Researcher: The surface in question is a sheet, with a neighbouring helix and loops, on the uncharacterized Helicobacter pylori protein jhp_0447. A 94-residue minibinder covers it.

The target sequence is: MPSDLEKPTIIYPCVWDYRVIMTTNDTSVLKELLETYQRPFKLELKNTSKNAKFYSFNVSMEVSNEAERNEIFQKISQLEVVAHAL

The starting binder, our initial parent sequence, is: MKKLKINKPELNGGEAEFELEFDSKEEMIEFIEFMIKELKEKHKSKDFRPSFSLRRIIMFSKDGYSVLIELYKDGIIRVYIKRKNKKWKKVYEN

Co-folded model of the target and the binder:
């Protein structure tokens, strides 16, 4: 079965937006990871949960292909301070 | 909380599955309410670009209480709850 028929079509390179839900508002660990790619990125706090247990950030950064987009997603998702990435 | 499962979308034909364990029901509920708000805001953006056909987020607390969020590429969000009855019951759809 051609499973790639179920995937959205994305044209690369493009600026991708990750929504990152963290358990802290300290962005130092996330910034350190993003800096390893040595390219511009935008990081913006979007929302804070009711009791401040969670913070959402938007990360915008250029991605060159699907493999890189997925790698960045996985590395962000594996950070201890990240509860979930969208 | 703990992230028990993170799978790669490209391995499942555009489907992703995640499992999250929370220390308490209160922590889980706060995360779920926050997640639904974030998903609604993202879907209202005219630049929304899903990278998946279906995302499933399975969440549970040590209290034996489970919640499933399904996020579809067309922006549909479905939320299910499972208690001692052992069947998923849909409790929300946008």
């Amino acid at each position: 079965m051609p499973s790639d028929l179920e995937k959205p079509t994305i044209i690369y390179p493009c600026v991708w937006d990750y929504r990152v839900i963290m358990t802290t508002n300290d962005t130092s660990v996330l910034k350190e990871l993003l800096e390893t790619y040595q390219r511009p990125f935008k990081l913006e706090l979007k929302n804070t949960s009711k009791n401040a247990k969670f913070y959402s950030f938007n990360v915008s950064m250029e991605v060159s292909n699907e493999a890189e987009r997925n790698e960045i997603f996985q590395k962000i998702s594996q950070l201890e301070v990240v509860a979930h990435a969208l | 909380m703990k992230k028990l499962k993170i799978n790669k979308p490209e391995l499942n034909g555009g489907e992703a599955e995640f499992e999250l364990e929370f220390d308490s029901k209160e922590e889980m509920i706060e995360f779920i309410e926050f997640m639904i708000k974030e998903l609604k805001e993202k879907h209202k953006s005219k630049d929304f670009r899903p990278s998946f056909s279906l995302r499933r987020i399975i969440m549970f607390s040590k209290d034996g209480y489970s919640v499933l969020i399904e996020l579809y590429k067309d922006g549909i969000i479905r939320v299910y709850i499972k208690r001692k009855n052992k069947k998923w019951k849909k409790v929300y759809e946008n």

Modeller: Every structure and outcome here is computed, and none comes from an assay. The binder's first helix lies across target Ile21, Phe54 and the loop around Ser49, while its strands reach target His84 and Phe73.

Researcher: Would a binder with aspartate in place of Glu27, isoleucine in place of Phe52 and tyrosine in place of Arg55 improve on the parent sequence?

Modeller: No, the prediction is a lateral move. Asp27 trades contact with target Phe54 for a salt bridge to target Lys53, and Ile52 finds no steady partner. Tyr55 preserves arginine's hydrogen bonds to target His84 and the Ala85 backbone. Only improvements carry forward, so the parent sequence stays.

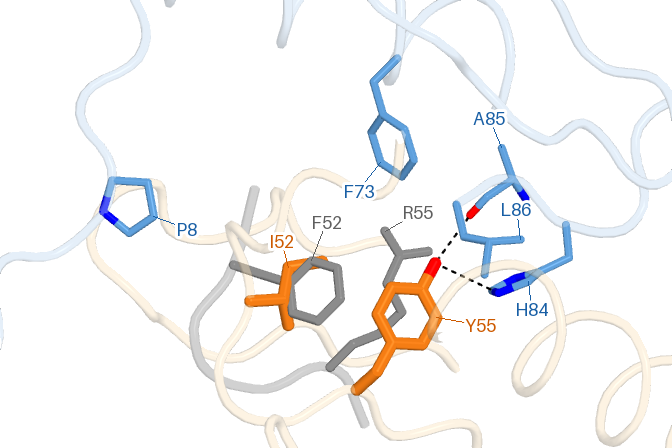
Tyrosine in place of Arg55 and isoleucine in place of Phe52, with target Pro8 and His84; old side chains are gray, new ones orange and target residues blue. Each close-up shows one of several predicted models, with close polar atoms joined by dashes; the text follows the consensus of the predictions, so the two can differ.

Researcher: Is tyrosine in place of Leu20, with aspartate in place of Glu30, expected to enhance or reduce affinity?

Modeller: It is expected to reduce it. Tyr20 adds hydrogen bonds to target His84 and the Ala83 backbone, but the shorter Asp30 loses those to target Asn51 and Lys53. Binder Ile6, Phe18 and Met35 also lose packing, and neither change can be blamed alone.

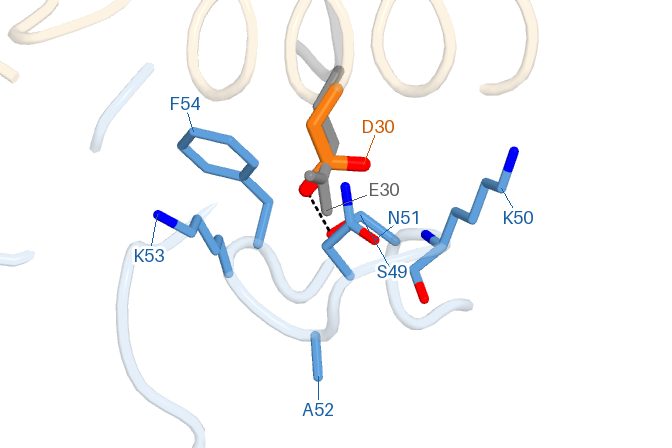
Aspartate in place of Glu30, with target Ser49 through Phe54.

Researcher: How does the variant with glutamate in place of Met1 and leucine in place of Met35 compare with the parent sequence?

Modeller: Its predicted affinity matches closely. Glu1 lets go of target Ala83, and Leu35 keeps target Leu86 but loses Ile21 and His84. The binder shifts, and fresh contacts from its Lys2 and Leu4 may compensate.

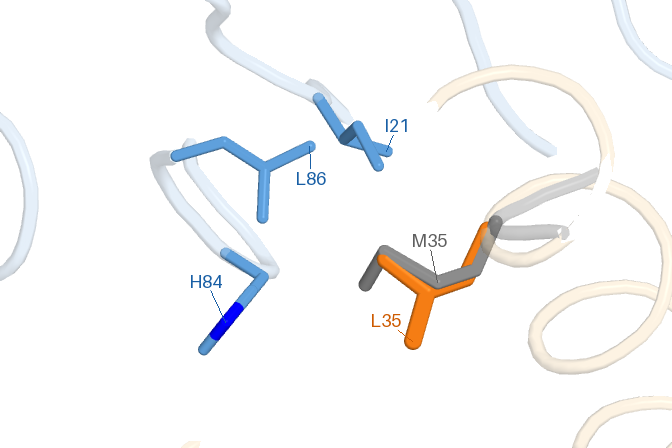
Leucine in place of Met35, with target Ile21, His84 and Leu86.

Researcher: What consequence do tyrosine in place of Lys3 and arginine in place of Glu10 have for binding?

Modeller: Essentially none is predicted. Tyr3 gives up lysine's hydrogen bonds to the target backbone at Ser77, Leu79 and Val82, and Arg10 makes no lasting contact. A new salt bridge from binder Lys2 to target Glu80 may offset the loss.

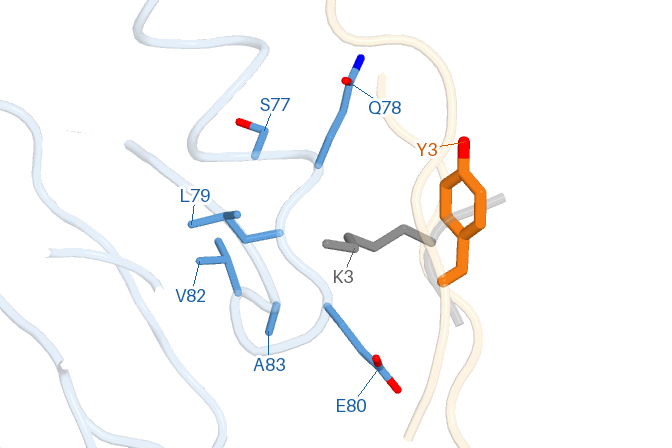
Tyrosine in place of Lys3, with target Ser77, Leu79, Val82 and Ala83.

Researcher: What's the likely effect of glutamine in place of Gly14, isoleucine in place of Ser51 and serine in place of Ile57?

Modeller: Likely no real difference. As the binder repositions, Gln14 bonds to the backbone of target Glu6, position 51 moves from target Trp16 to Pro8, and the small Ser57 loses target His84. Gains and losses seem to cancel.

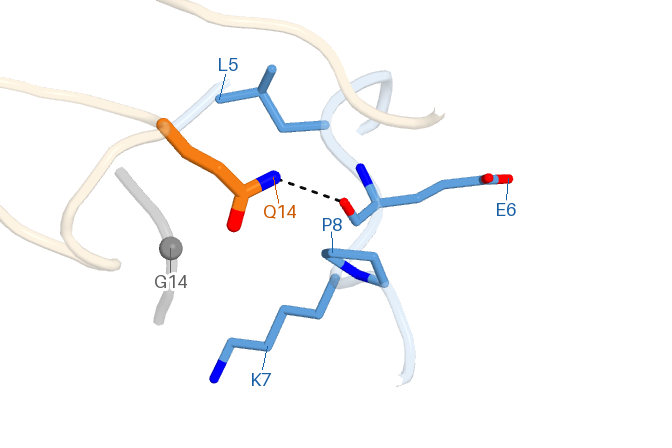
Glutamine in place of Gly14, with target Glu6 and Lys7, and the old binder overlaid on the new pose.

Researcher: Would switching to methionine in place of Phe31 and histidine in place of Glu38 improve our binder?

Modeller: No, it is modelled as a sideways step. Met31 still touches target Ile21 and Phe54 but not Ala83 or His84. His38 replaces the salt bridge to target Arg19 with a hydrogen bond and reaches target Leu86, which may preserve enough of the interface.

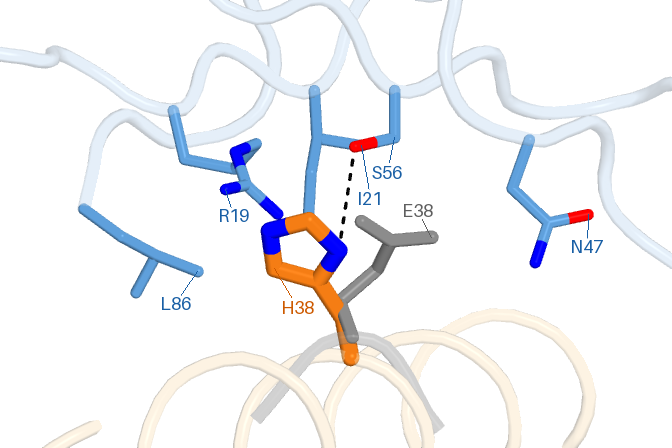
Histidine in place of Glu38, with target Arg19, Ser56 and Leu86.

Researcher: Should proline in place of Glu10, with aspartate in place of Glu30, enhance or reduce affinity?

Modeller: Neither is expected. Asp30 loses glutamate's hydrogen bonds to the target loop and simply rests against target Phe54. New backbone hydrogen bonds, from binder Pro10 to target Asn70 and binder Asn7 to target Gln74, may balance that.

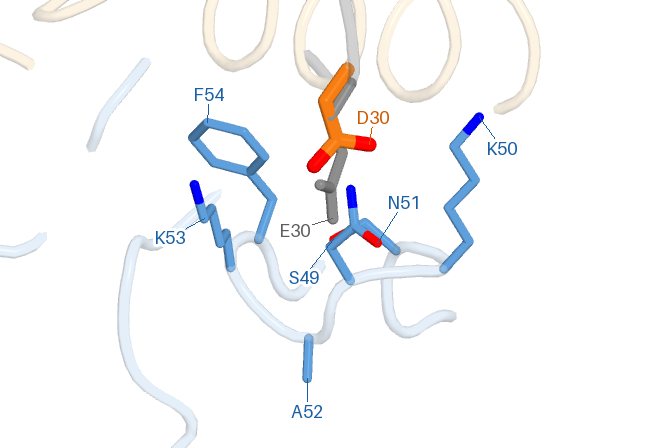
Aspartate in place of Glu30, with target Ser49, Asn51 and Phe54.

Researcher: How does a variant with valine in place of Glu30 and glycine in place of Arg49 compare?

Modeller: It is predicted to be about level with the parent sequence. Val30 touches the target loop without hydrogen bonding, and Gly49 leaves target Val15 and Trp16 for a backbone bond to Arg69. Salt bridges from binder Glu27 and Glu33 to target Lys53 and Lys50 may make up the difference.

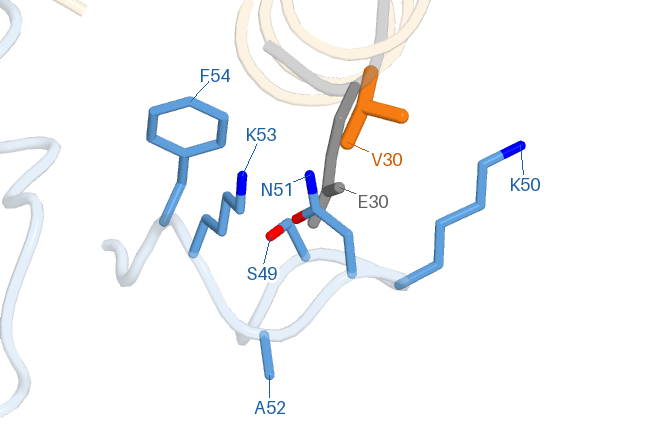
Valine in place of Glu30, with target Lys50, Asn51 and Phe54.

Researcher: What happens to binding with leucine in place of Phe34, aspartate in place of Ser53 and tyrosine in place of Arg55?

Modeller: Computed binding is about unchanged. Leu34 covers less sheet than the ring does but retains target Asn47, Ser49, Phe54 and Ser56, which appears sufficient. Asp53 has no stable contact, and Tyr55 keeps the hydrogen bond to target His84 while losing that to Ala85.

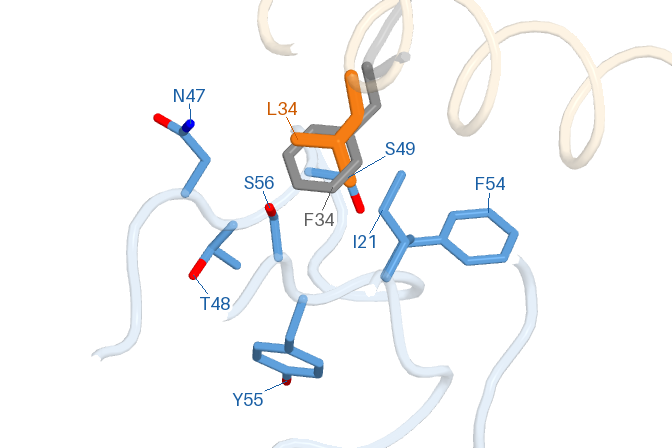
Leucine in place of Phe34, with target Ile21, Asn47 and Phe54.

Researcher: What's the likely effect of methionine in place of Phe18, tryptophan in place of Phe22 and leucine in place of Glu30?

Modeller: Likely a loss in binding. Trp22 settles against target Phe54, but Met18 loses target Phe73, and nonpolar Leu30 cannot reproduce the hydrogen bonds to the target loop. Since the valine variant tolerates losing those bonds, the combination may be responsible.

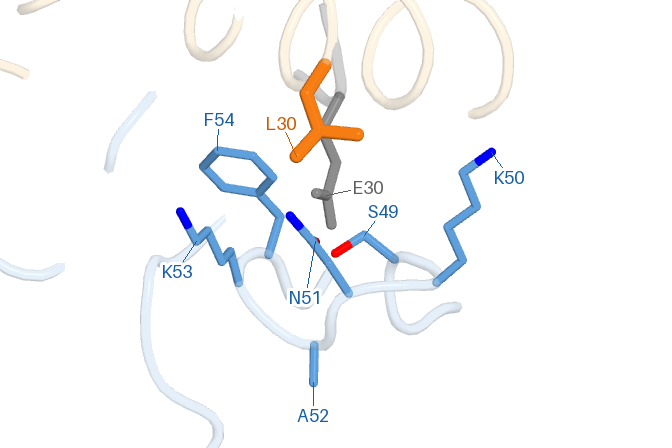
Leucine in place of Glu30, with target Ser49, Asn51 and Phe54.

Researcher: Would threonine in place of Phe18, isoleucine in place of Phe31 and phenylalanine in place of Pro50 be an improvement?

Modeller: No, a predicted setback. Thr18 hydrogen bonds to target His84 but loses Phe73, while Ile31 keeps only target Phe54, giving up Ile21, Ala83 and His84. Phe50 gains target Pro8, Ile10 and Trp16, apparently too little to repay the lost aromatic packing.

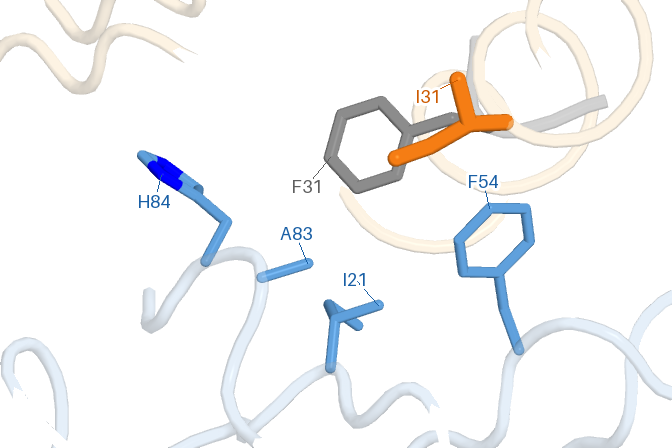
Isoleucine in place of Phe31, with target Ile21, Phe54, Ala83 and His84.

Researcher: Is asparagine in place of Glu10, with tyrosine in place of Arg55, expected to be enhancing or reducing?

Modeller: Expected to be reducing. Asn10 gains target Asn70 and Phe73, and Tyr55 retains arginine's hydrogen bonds, so the local contacts don't explain it. Losses elsewhere may matter, including binder Ile6 with target Ser77 and binder Lys8 with target Gln74.

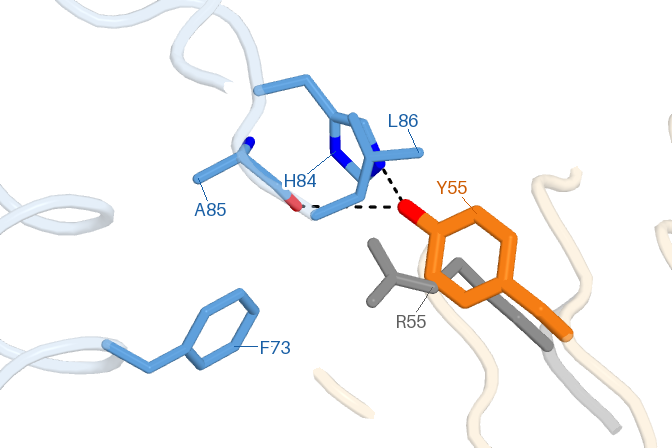
Tyrosine in place of Arg55, with target His84, Ala85 and Leu86.

Researcher: How does aspartate in place of Glu30, with glutamate in place of Pro50, compare with the parent sequence?

Modeller: It is predicted to outperform it, and both changes carry forward. Asp30 keeps hydrogen bonds to target Ser49 and the Asn51 backbone, Glu50 has no regular partner, and binder Pro9 gains target Phe73. These contacts don't clearly explain the gain, and the other Asp30 variants fare no better than their parent sequence.

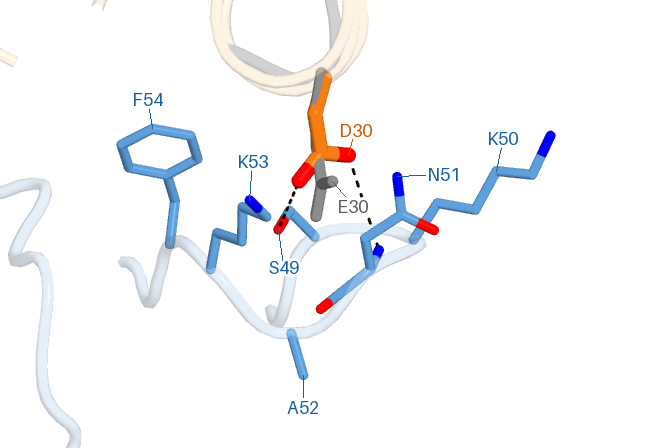
Aspartate in place of Glu30, with target Ser49, Asn51 and Lys53.

Researcher: What consequence do leucine in place of Met1, leucine in place of Arg49 and phenylalanine in place of Arg55 have?

Modeller: Predicted binding becomes far weaker, so the parent sequence stays. Leu1 adds target Phe54, but Leu49 loses target Val15 and Trp16, and Phe55 lies against target His84 and Leu86 without hydrogen bonding. Binder Asp30 also loses its bond to target Ser49. Glycine at 49 is tolerated in another variant, so the missing polar group at 55 is a plausible cause, though not an isolated one.

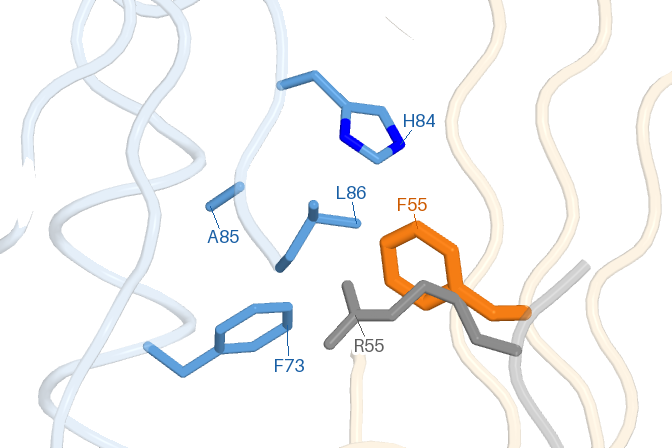
Phenylalanine in place of Arg55, with target His84, Ala85 and Leu86.

Researcher: What's the likely effect of tyrosine in place of Leu20, valine in place of Asp47 and tyrosine in place of Arg55?

Modeller: Likely a slight gain, making this the parent sequence. Both tyrosines touch and hydrogen bond to target His84, whose ring suits an aromatic partner with a hydroxyl. Val47 meets target Trp16, where aspartate has no steady contact. Each tyrosine also appears in a poorer variant, so context seems to matter.

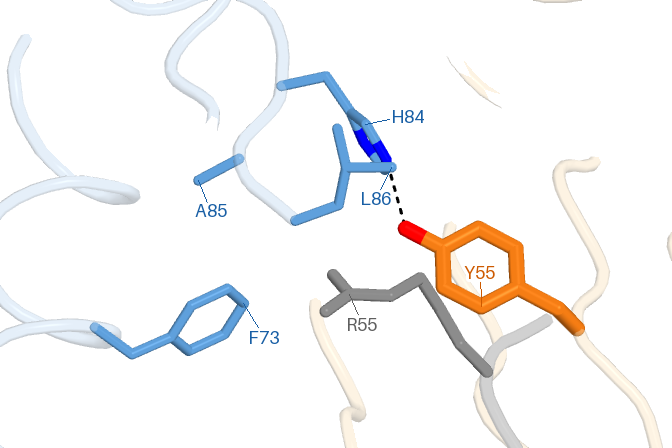
Tyrosine in place of Arg55, with target Phe73, His84 and Leu86.

Researcher: Would aspartate in place of Glu10 and leucine in place of Phe34 improve on that?

Modeller: Yes, a slight predicted improvement, and both are kept. Like glutamate, Asp10 sits near negatively charged target Glu66, but it adds a salt bridge to target Arg69 and a hydrogen bond to Asn70. Leu34 covers less surface while holding target Ile21 and Phe54, so the new polar contacts may outweigh any cost.

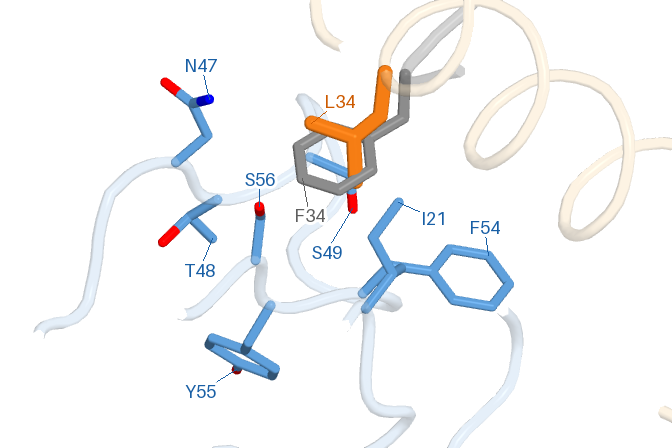
Leucine in place of Phe34, with target Ile21, Ser49 and Phe54.

Researcher: Are glutamine in place of Ile6, proline in place of Lys8 and phenylalanine in place of Asp10 expected to enhance or reduce affinity?

Modeller: They are expected to enhance it slightly, and they carry forward. Gln6 only grazes target Ser77, and Pro8 maintains contact with target Phe73. Phe10 gives up the salt bridge to lie along target Asn70, Phe73 and Gln74. That packing, and relief of repulsion from target Glu66, may account for the gain.

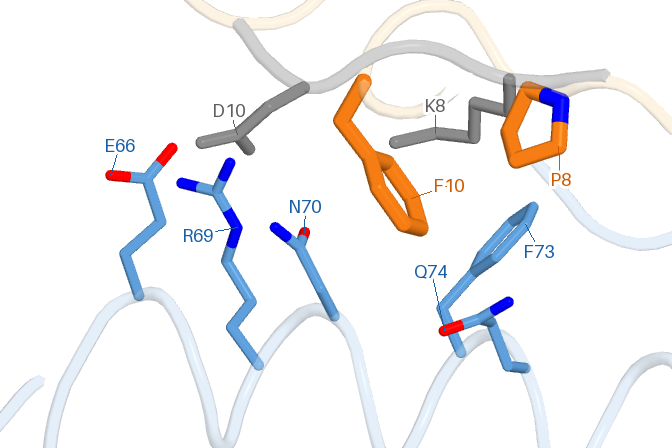
Phenylalanine in place of Asp10 and proline in place of Lys8, with target Glu66, Arg69, Asn70, Phe73 and Gln74.

Researcher: Which variant ranks best overall?

Modeller: That one, which is predicted to bind far better than the starting binder.

Its sequence is: MKKLKQNPPFLNGGEAEFEYEFDSKEEMIDFIELMIKELKEKHKSKVFRESFSLYRIIMFSKDGYSVLIELYKDGIIRVYIKRKNKKWKKVYEN

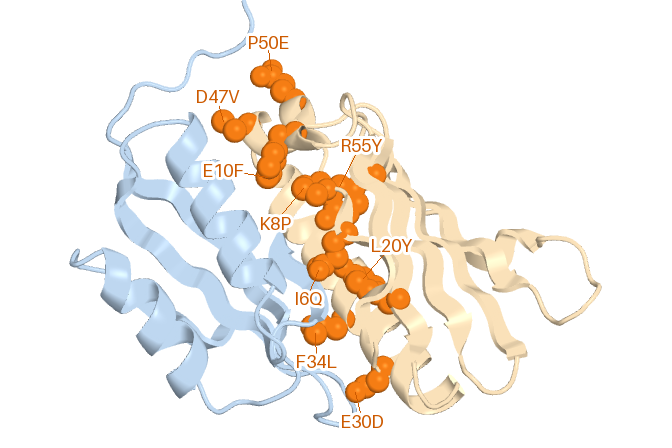
The final complex, with the target pale blue, the binder pale orange and side chains that differ from the start as orange spheres.

Researcher: What does this target want from a binder?

Modeller: The predictions favor a hydrophobic helix face at binder positions 31, 34 and 35, covering target Ile21, Phe54 and His84. Leucine suffices at 34, and phenylalanine or methionine serves at 31. Polar side chains flank that face, with binder Asp30 bonding to the target's Ser49 loop and binder Glu38 pairing with target Arg19, though both positions tolerate some substitution.

They also favor side chains that both pack and hydrogen bond around target His84, such as tyrosines at binder 20 and 55. Nonpolar contacts extend the interface, with binder Pro8 and Phe10 on target Phe73 and binder Val47 on target Trp16.

They disfavor combinations that remove the ring at binder 18 while also stripping contacts at 30 or 31, and especially the one that makes both 49 and 55 nonpolar. Every variant carries several changes, so these preferences are firmer for combinations than for single residues.